The most distinctive feature of this binding site is a tryptophan on one of the target's strands, with histidines, phenylalanine and small greasy residues around it. The target is an S-adenosylmethionine decarboxylase proenzyme from Myxococcota, a member of an enzyme family that feeds polyamine synthesis. The binder is a 69-residue helical miniprotein. Every structure and every binding verdict below was computed, and none was measured in a laboratory.

Target sequence: MVGTRGRHLVVEYHGCKSTHLDDQAFIRELLCEAAEAAGATVLAVHVHGFEPQGVAGVAVLAESHLSIHTWPEVGYVAADLYTCGDCVPQRAHDVLVAALQAQRCEVMELARGVPGGERSLGLVRLHTENLEPPRVFSRPVAVSEVASADQPEAADARADEAASSASRSRS

Starting binder sequence: MSASEKYRKIILERGFEPLSAFKLNYLFMLEFVEGIPVSDEELEKLVKIEDVEEAHKFMQEIEEKGKSQ

Backbone model:
Amino acid sequence: MVGTRGRHLVVEYHGCKSTHLDDQAFIRELLCEAAEAAGATVLAVHVHGFEPQGVAGVAVLAESHLSIHTWPEVGYVAADLYTCGDCVPQRAHDVLVAALQAQRCEVMELARGVPGGERSLGLVRLHTENLEPPRVFSRPVAVSEVASADQPEAADARADEAASSASRSRS
Amino acid sequence: MSASEKYRKIILERGFEPLSAFKLNYLFMLEFVEGIPVSDEELEKLVKIEDVEEAHKFMQEIEEKGKSQ
Repeated sequence: MVGTRGRHLVVEYHGCKSTHLDDQAFIRELLCEAAEAAGATVLAVHVHGFEPQGVAGVAVLAESHLSIHTWPEVGYVAADLYTCGDCVPQRAHDVLVAALQAQRCEVMELARGVPGGERSLGLVRLHTENLEPPRVFSRPVAVSEVASADQPEAADARADEAASSASRSRS
Repeated sequence: MSASEKYRKIILERGFEPLSAFKLNYLFMLEFVEGIPVSDEELEKLVKIEDVEEAHKFMQEIEEKGKSQ
């Protein structure tokens, strides 16, 4: 064991766009992928479906766990990413961000098993991650805002079907 | 209905709080991995705890009682 015994992230994922949040097989595989990314060995995986929807799951690791709970109806996921000393739970978090298509995360980082301390668990850091990329659509900007032509506004080459130029009643 | 199921509904109705994920994960571990039941009274007390260390200690006490039975 290392001096801190483990690293622990408790994460809220907001605005998740994945359509698989009620899919137990998806959640099971996601837990395995997240654990592998963190460098952990999965001993067992438990998943459970709720009525009317929602999935909980936990991957049991050698001396730790990863867990996930989903609310498909609001696009929210809560995860608890507890790993042993050589593992990197940030990498599990990165896998979850991508697979869940999260738009914003709230991350609470905890230290576990503090040596010689009077506490078994301590808060290290609390922060928010905003994951939406800015969308800038290239279009002429009328008026006053003339500073440069590379300013902001391409409509939509990536996610949008019909941003550009030819034809729509867009504002 | 398990305490996990009840707490999921509380979260949906009242919104997420800083400890929601931590508490729910531990409840799920107790009920579905370890097979330790959590009473309605214990859930009500847990929901009100706002300090992470206090919540952890309370859930450890439930776990210890369940393992000794």

That tryptophan is the target's W71. In the starting model, the binder's first two helices gripped it with R8, I11, L12, F16 and L24. Further along helix 2, the binder's F28, F32 and V33 covered the target's H46, H48 and V58, while N25 reached the target's S67. Helix 4 added V52, E53 and H56 near the target's L121 and R119. Each variant changed the best design so far, called the reference.

## F16W + P18L

Predicted affinity for the F16W + P18L variant went up, so both replacements were carried forward. F16, in the loop between helices 1 and 2, had rested on the target's W71 and Y76. W16 instead lay against the target's E12, H14, V74 and Y76, with a hydrogen bond to Y76. P18, at the start of helix 2, had only grazed the target's E12 and M108, whereas L18 settled on L126. The likely reason is extra greasy surface, though the two replacements were never separated.

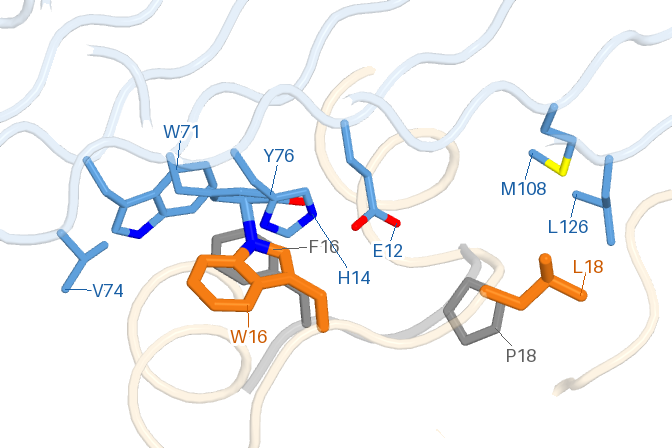
The loop with F16W and P18L, old side chains in gray and new ones in orange, near the target's E12, H14, W71, V74, Y76, M108 and L126 in blue. In every panel, a dashed line is a polar contact in that particular model; a bond that most other predictions lack is treated as absent in the text.

## E17R

It seems that E17R, placed in the reference, was strongly unfavorable to predicted binding, and it was dropped. E17 sat in the same loop and scarcely met the target's E12; R17 did no more, despite its opposite charge. Three hydrogen bonds appeared elsewhere: R8 to the backbone of the target's Q53, the backbone of A21 to E12, and H56 to R112. Meanwhile F22 lost the target's L110 and L121, and V52 lost L123. Losing that greasy packing probably cost more than the new polar contacts returned.

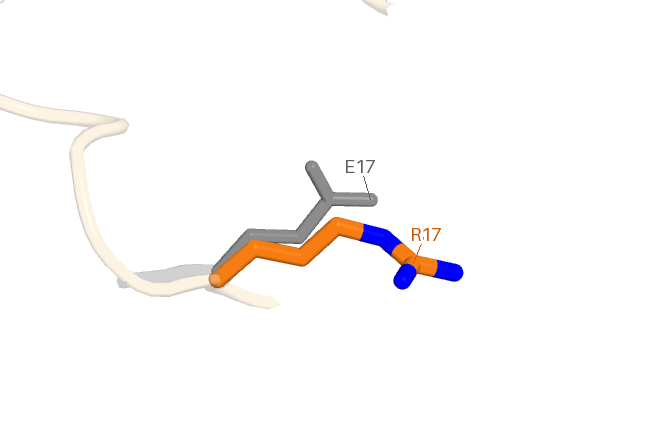
Close-up of E17R, with the old binder laid onto the new pose and no target residue near enough to be drawn.

## R8I + F22L

As far as binding the target goes, R8I + F22L was predicted to be severely detrimental, and the reference stood. On helix 1, R8 had lain over the target's F50 and W71, bonded to H69 and to the backbone of T70, and used its own backbone to bond to W71. On helix 2, F22 had filled a greasy patch of V10, L110 and L121. The model could not place the new side chains reliably. Isoleucine's side chain cannot form hydrogen bonds, which may explain part of the loss, but F22L may share the blame.

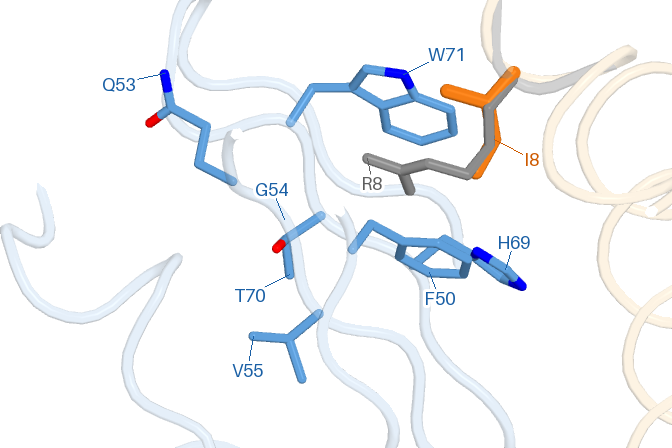
Close-up of R8I, laid onto the earlier design's pose, with the target's F50, Q53, G54, V55, H69, T70 and W71.

## E17Q + L19Y

So here's the deal with the E17Q + L19Y variant: it was predicted to bind the target far worse, and neither replacement was kept. E17 had made only slight contact with the target's E12, and L19, near the start of helix 2, had packed against M108. Neither Q17 nor Y19 received a trustworthy position. Tyrosine is bulkier and more polar than leucine, so it may have suited M108 poorly. The pairing leaves the role of Q17 open.

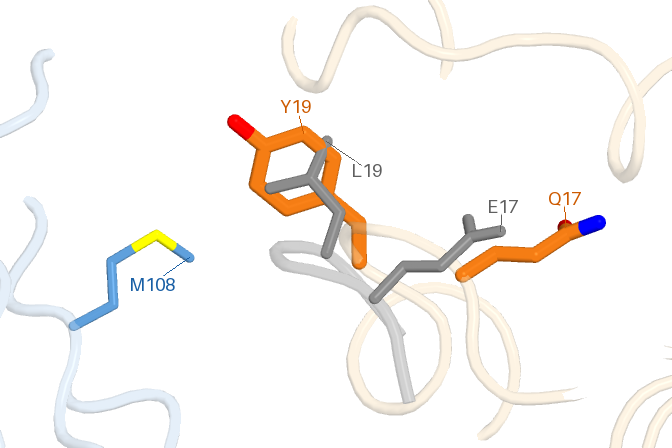
Close-up of E17Q and L19Y, with the target's M108.

## F22Q + L24V

Predicted binding for the F22Q + L24V variant underperformed the reference by a wide margin, leaving the reference unchanged. Both positions lie on helix 2. F22 had covered the target's V10, L110 and L121, while L24 had pressed on H69 and W71. The modelled contacts of Q22 and V24 were too uncertain to read. A polar glutamine is a poor match for a greasy patch, and valine offers less surface than leucine; either could have contributed.

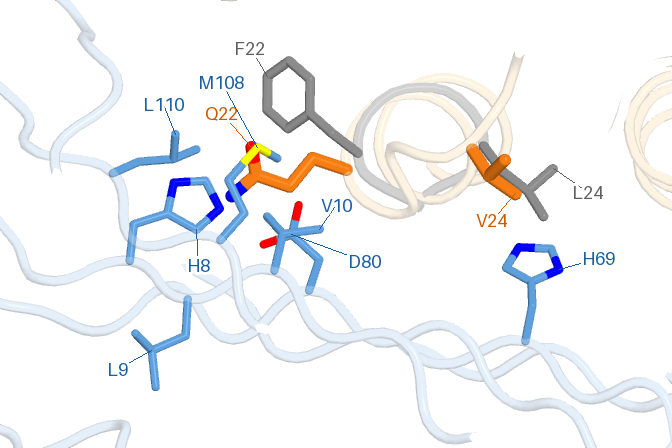
Close-up of F22Q and L24V, laid onto the earlier design's pose, with the target's H8, L9, V10, H69, D80, M108 and L110.

## F32S

Predicted affinity for the F32S variant went down sharply, and F32 was retained. This residue, toward the far end of helix 2, had stacked its ring against the target's H48. S32 had no dependable placement in the model. Serine is small and polar, so the probable cost was the aromatic surface that had covered the histidine. This was a single replacement, so the predicted loss belongs to it alone.

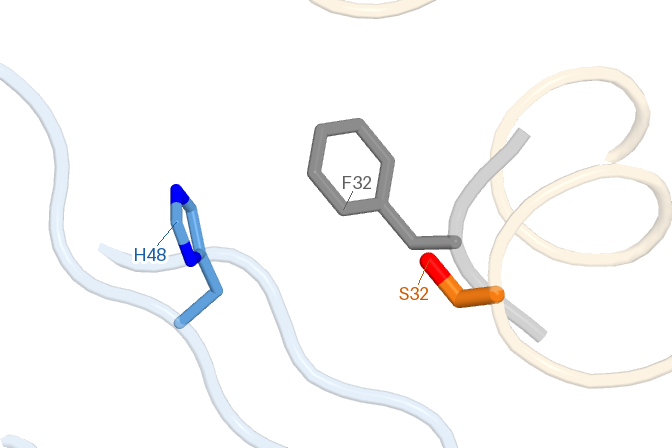
Close-up of F32S, with the target's H48.

## H56M

It seems that H56M, placed in the reference, was highly unfavorable to predicted binding, so H56 stayed. On helix 4, H56 had packed against the target's L121, while M56 made only a passing contact with R112. The variant did gain a salt bridge from D51 to the target's R119 and a hydrogen bond from E53 to the backbone of S120. However, L18 lost L126, L19 lost M108 and F22 lost V10. The broader loss of greasy packing probably outweighed the added polar contacts.

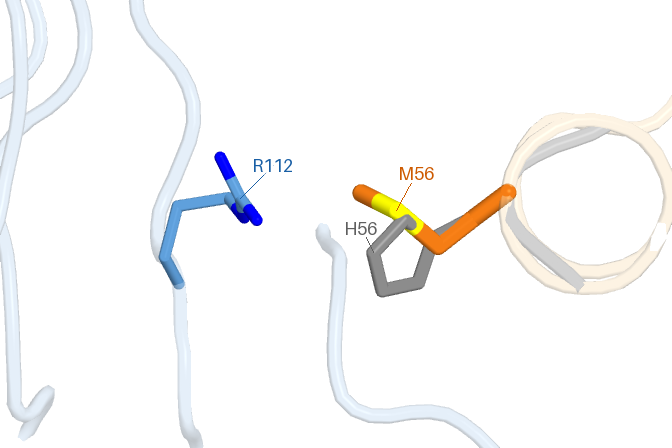
Close-up of H56M, with the old binder laid onto the new pose and the target's R112.

## L12Q + E53Q

As far as binding the target goes, L12Q + E53Q was predicted to be detrimental, and the reference was kept. L12, on helix 1, had packed against the target's W71 and V74; Q12 bonded to E73 instead. On helix 4, E53 had made slight contact with L121, and Q53 gained a hydrogen bond to that residue's backbone. Two new hydrogen bonds thus came with a poorer prediction. Losing greasy contact with W71 is a plausible cause, though the two replacements were not tested apart.

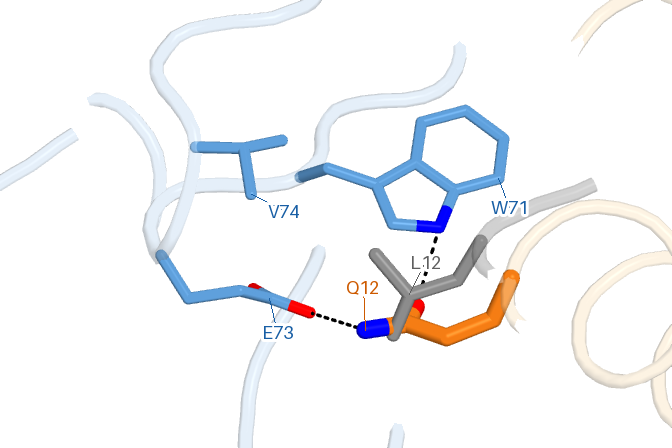
Close-up of L12Q, with the target's W71, E73 and V74.

## N25M

So here's the deal with the N25M variant: it was predicted to bind the target far worse, and N25 remained. In the middle of helix 2, N25 had formed a hydrogen bond to the target's S67 and packed against S67 and D80. M25 could not be positioned with confidence. Methionine is of useful size but cannot replace asparagine's hydrogen bonding, which is probably what this polar spot missed.

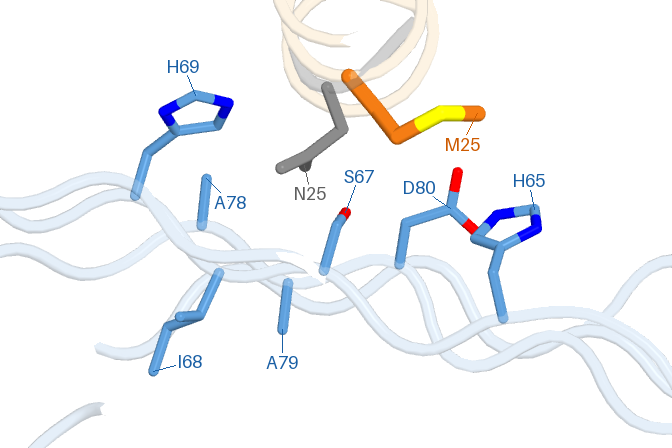
Close-up of N25M, with the target's H65, S67, I68, H69, A78, A79 and D80.

## V52T

Predicted binding for the V52T variant fell far short of the reference, which did not change. V52, on helix 4, had nestled among the target's L110, L121 and L123. The model offered no reliable location for T52. Threonine is close to valine in size but carries a polar hydroxyl, so polarity in a leucine-rich patch is the likeliest problem.

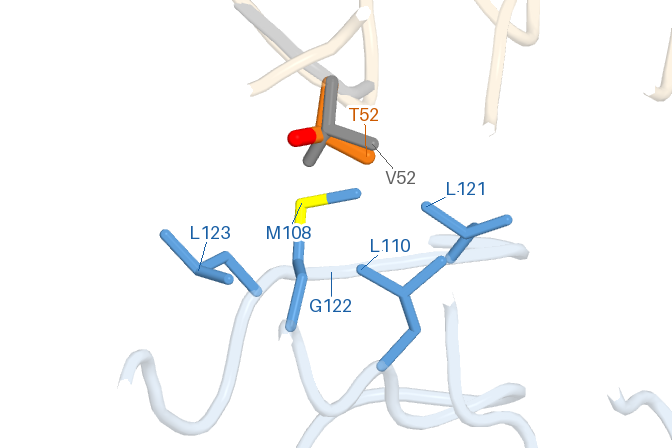
Close-up of V52T, laid onto the earlier design's pose, with the target's M108, L110, L121, G122 and L123.

## E17S

Predicted affinity for the E17S variant went up by a large margin, and S17 joined the reference. E17 had barely met the target's E12, whereas the backbone of S17 formed a hydrogen bond to it. Next door, L18 gained the target's V10, V11 and E12 while giving up L126. W16 lost its hydrogen bond to Y76, and L19 lost M108. A small, neutral serine probably sits more easily beside the acidic E12 than glutamate does. Charge alone is not the whole story, since the long, positive R17 had fared badly.

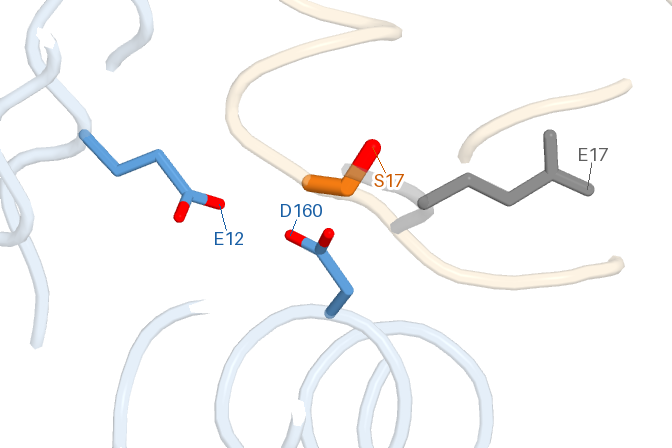
Close-up of E17S, with the old binder laid onto the new pose and the target's E12 and D160.

## R14S

It seems that R14S, placed in the reference, was inconsequential for predicted binding, and it was not carried forward. R14 sits near the end of helix 1 and had no lasting contact with the target; neither did S14. The one reported gain was a hydrogen bond from Q60 to the backbone of the target's R119. A side chain that does little at the interface can probably be exchanged at little cost.

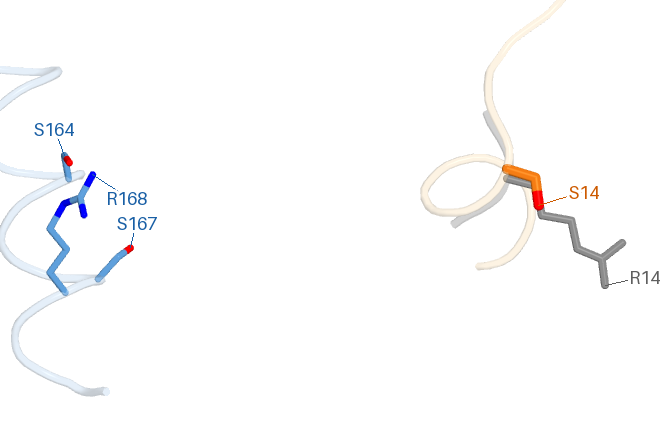
Close-up of R14S, with the target's S164, S167 and R168.

## R8Y + S17D

As far as binding the target goes, R8Y + S17D was predicted to be strongly detrimental, and both replacements were discarded. R8 had packed against the target's F50 and W71 and bonded to the backbone of T70. S17 had offered its backbone to E12. Neither Y8 nor D17 settled into a credible position. Aspartate puts a negative charge back beside the acidic E12, a likely handicap, but the loss of R8 is confounded with it.

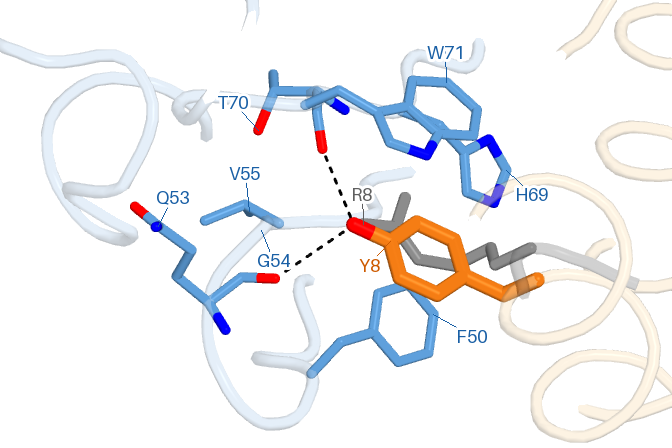
Close-up of R8Y, with the target's F50, Q53, G54, V55, H69, T70 and W71.

## G15A

So here's the deal with the G15A variant: it was predicted to bind the target far worse, and G15 was left in place. This glycine opens the loop after helix 1 and had no steady contact with the target. A15 had no well-supported position either. The contacts therefore do not explain the result. Glycine's lack of a side chain may matter to the loop itself, but that is only a possibility.

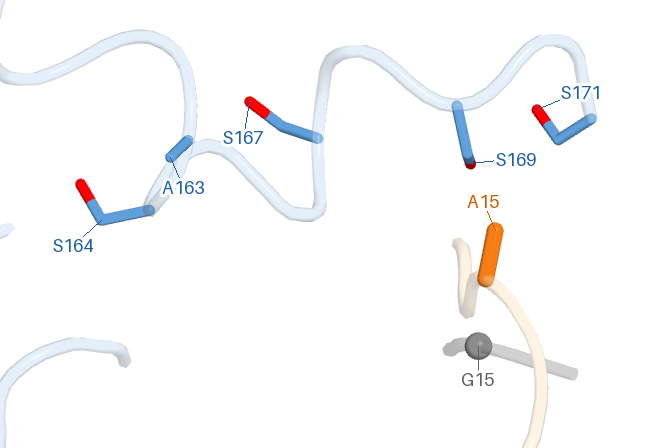
Close-up of G15A, with the target's A163, S164, S167, S169 and S171.

## F28I

Predicted binding for the F28I variant trailed the reference by a wide margin, so F28 was preserved. Midway along helix 2, F28 had touched the target's H48, F50, A56, V58 and H69, more partners than most binder residues had. I28's placement was too doubtful to interpret. Isoleucine is greasy but has no aromatic ring, and that flat surface probably suited the two histidines and F50.

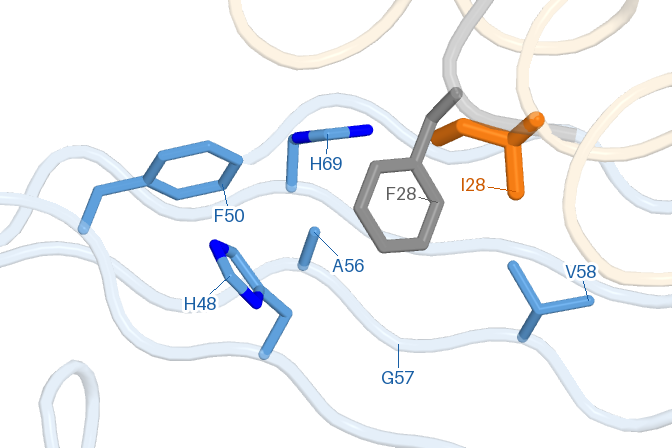
Close-up of F28I, with the target's H48, F50, A56, G57, V58 and H69.

## E5W

Predicted affinity for the E5W variant went down, and E5 was kept. Near the start of helix 1, E5 had rested on the target's F50, and W5 did the same. The difference lay elsewhere: F28 lost its own contact with F50. The bulky tryptophan may have disturbed that better-connected neighbor, though the contacts give only a partial explanation.

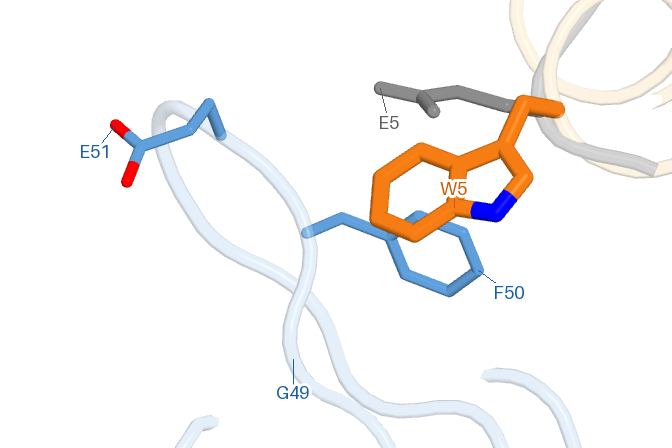
Close-up of E5W, with the target's G49, F50 and E51.

## W16P + P37K

It seems that W16P + P37K, placed in the reference, was favorable to predicted binding, and both replacements were adopted. W16 had packed on the target's V74 and Y76; the smaller P16 kept only Y76. P37, in the loop after helix 2, had no steady target contact, and K37 had none either. R8 gained packing and a hydrogen bond to H69, plus a backbone hydrogen bond to W71, while M29 lost V58. The firmer hold by R8 may account for the gain, but credit cannot be divided between the replacements.

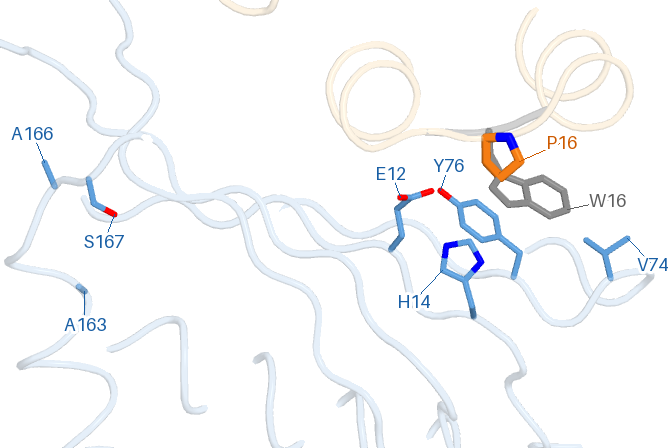
Close-up of W16P, with the target's E12, H14, V74, Y76, A163, A166 and S167.

## R8Y + V52N

As far as binding the target goes, R8Y + V52N was predicted to be heavily detrimental, and the reference stood. R8 had packed against the target's F50, H69 and W71, with hydrogen bonds to H69 and the backbone of T70 and another from its own backbone to W71. V52 had covered M108, L110 and L121. The model was unsure where Y8 and N52 belonged. Tyrosine lacks arginine's charge, and asparagine is polar where the target is greasy, so both may have hurt.

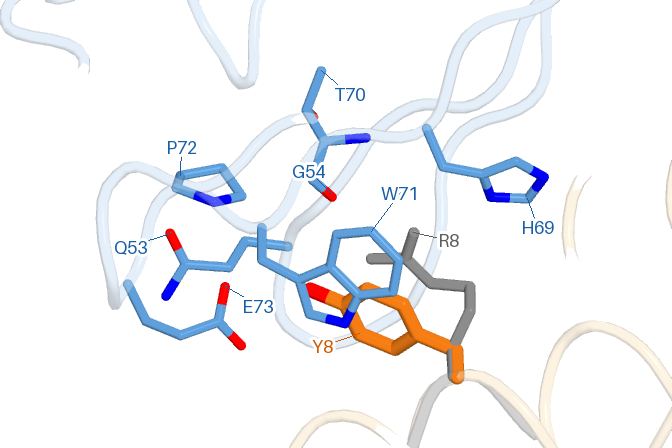
Close-up of R8Y, laid onto the earlier design's pose, with the target's Q53, G54, H69, T70, W71, P72 and E73.

## The best design

The overall best was the W16P + P37K variant. Relative to the start, it carried F16P + E17S + P18L + P37K, and its predicted binding was far better.

Final binder sequence: MSASEKYRKIILERGPSLLSAFKLNYLFMLEFVEGIKVSDEELEKLVKIEDVEEAHKFMQEIEEKGKSQ

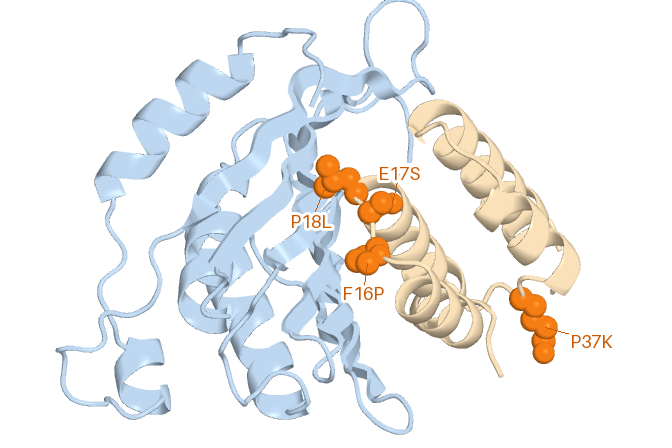
The whole final complex, with the target in pale blue, the binder in pale orange and the side chains that differ from the start as orange spheres.

## What this target wants from a binder

The predictions favor a binder that surrounds W71 with R8, I11, L12 and L24. Position 8 appears to want arginine's mix of packing and hydrogen bonding: isoleucine and tyrosine both accompanied large losses, though always alongside another replacement. Leucine looks sensible at 12 and 24, with the same caution.

Along helix 2, the clearest advice is to keep aromatic rings at 28 and 32, over the target's histidines, and asparagine at 25, beside S67. Each rests on a single-replacement variant. Phenylalanine at 22 suits the greasy patch around V10, L110 and L121, but its substitutes were only tried in pairs.

On helix 4, position 52 favors a greasy side chain; threonine alone was costly, and asparagine also failed in a pair. Histidine was much preferred to methionine at 56.

Near the acidic E12, the predictions favor a small, neutral serine at 17. Arginine alone was poor there, and glutamine and aspartate did badly in pairs. Leucine at 18 and proline at 16 belong to the best design, but their separate contributions remain unknown, as does that of lysine at 37.

Avoid polar side chains against the leucine patch, and do not assume that extra hydrogen bonds will repay lost packing. Leave G15 alone, even though its contacts do not say why, and avoid tryptophan at 5. Position 14 looks free to vary, at least to serine.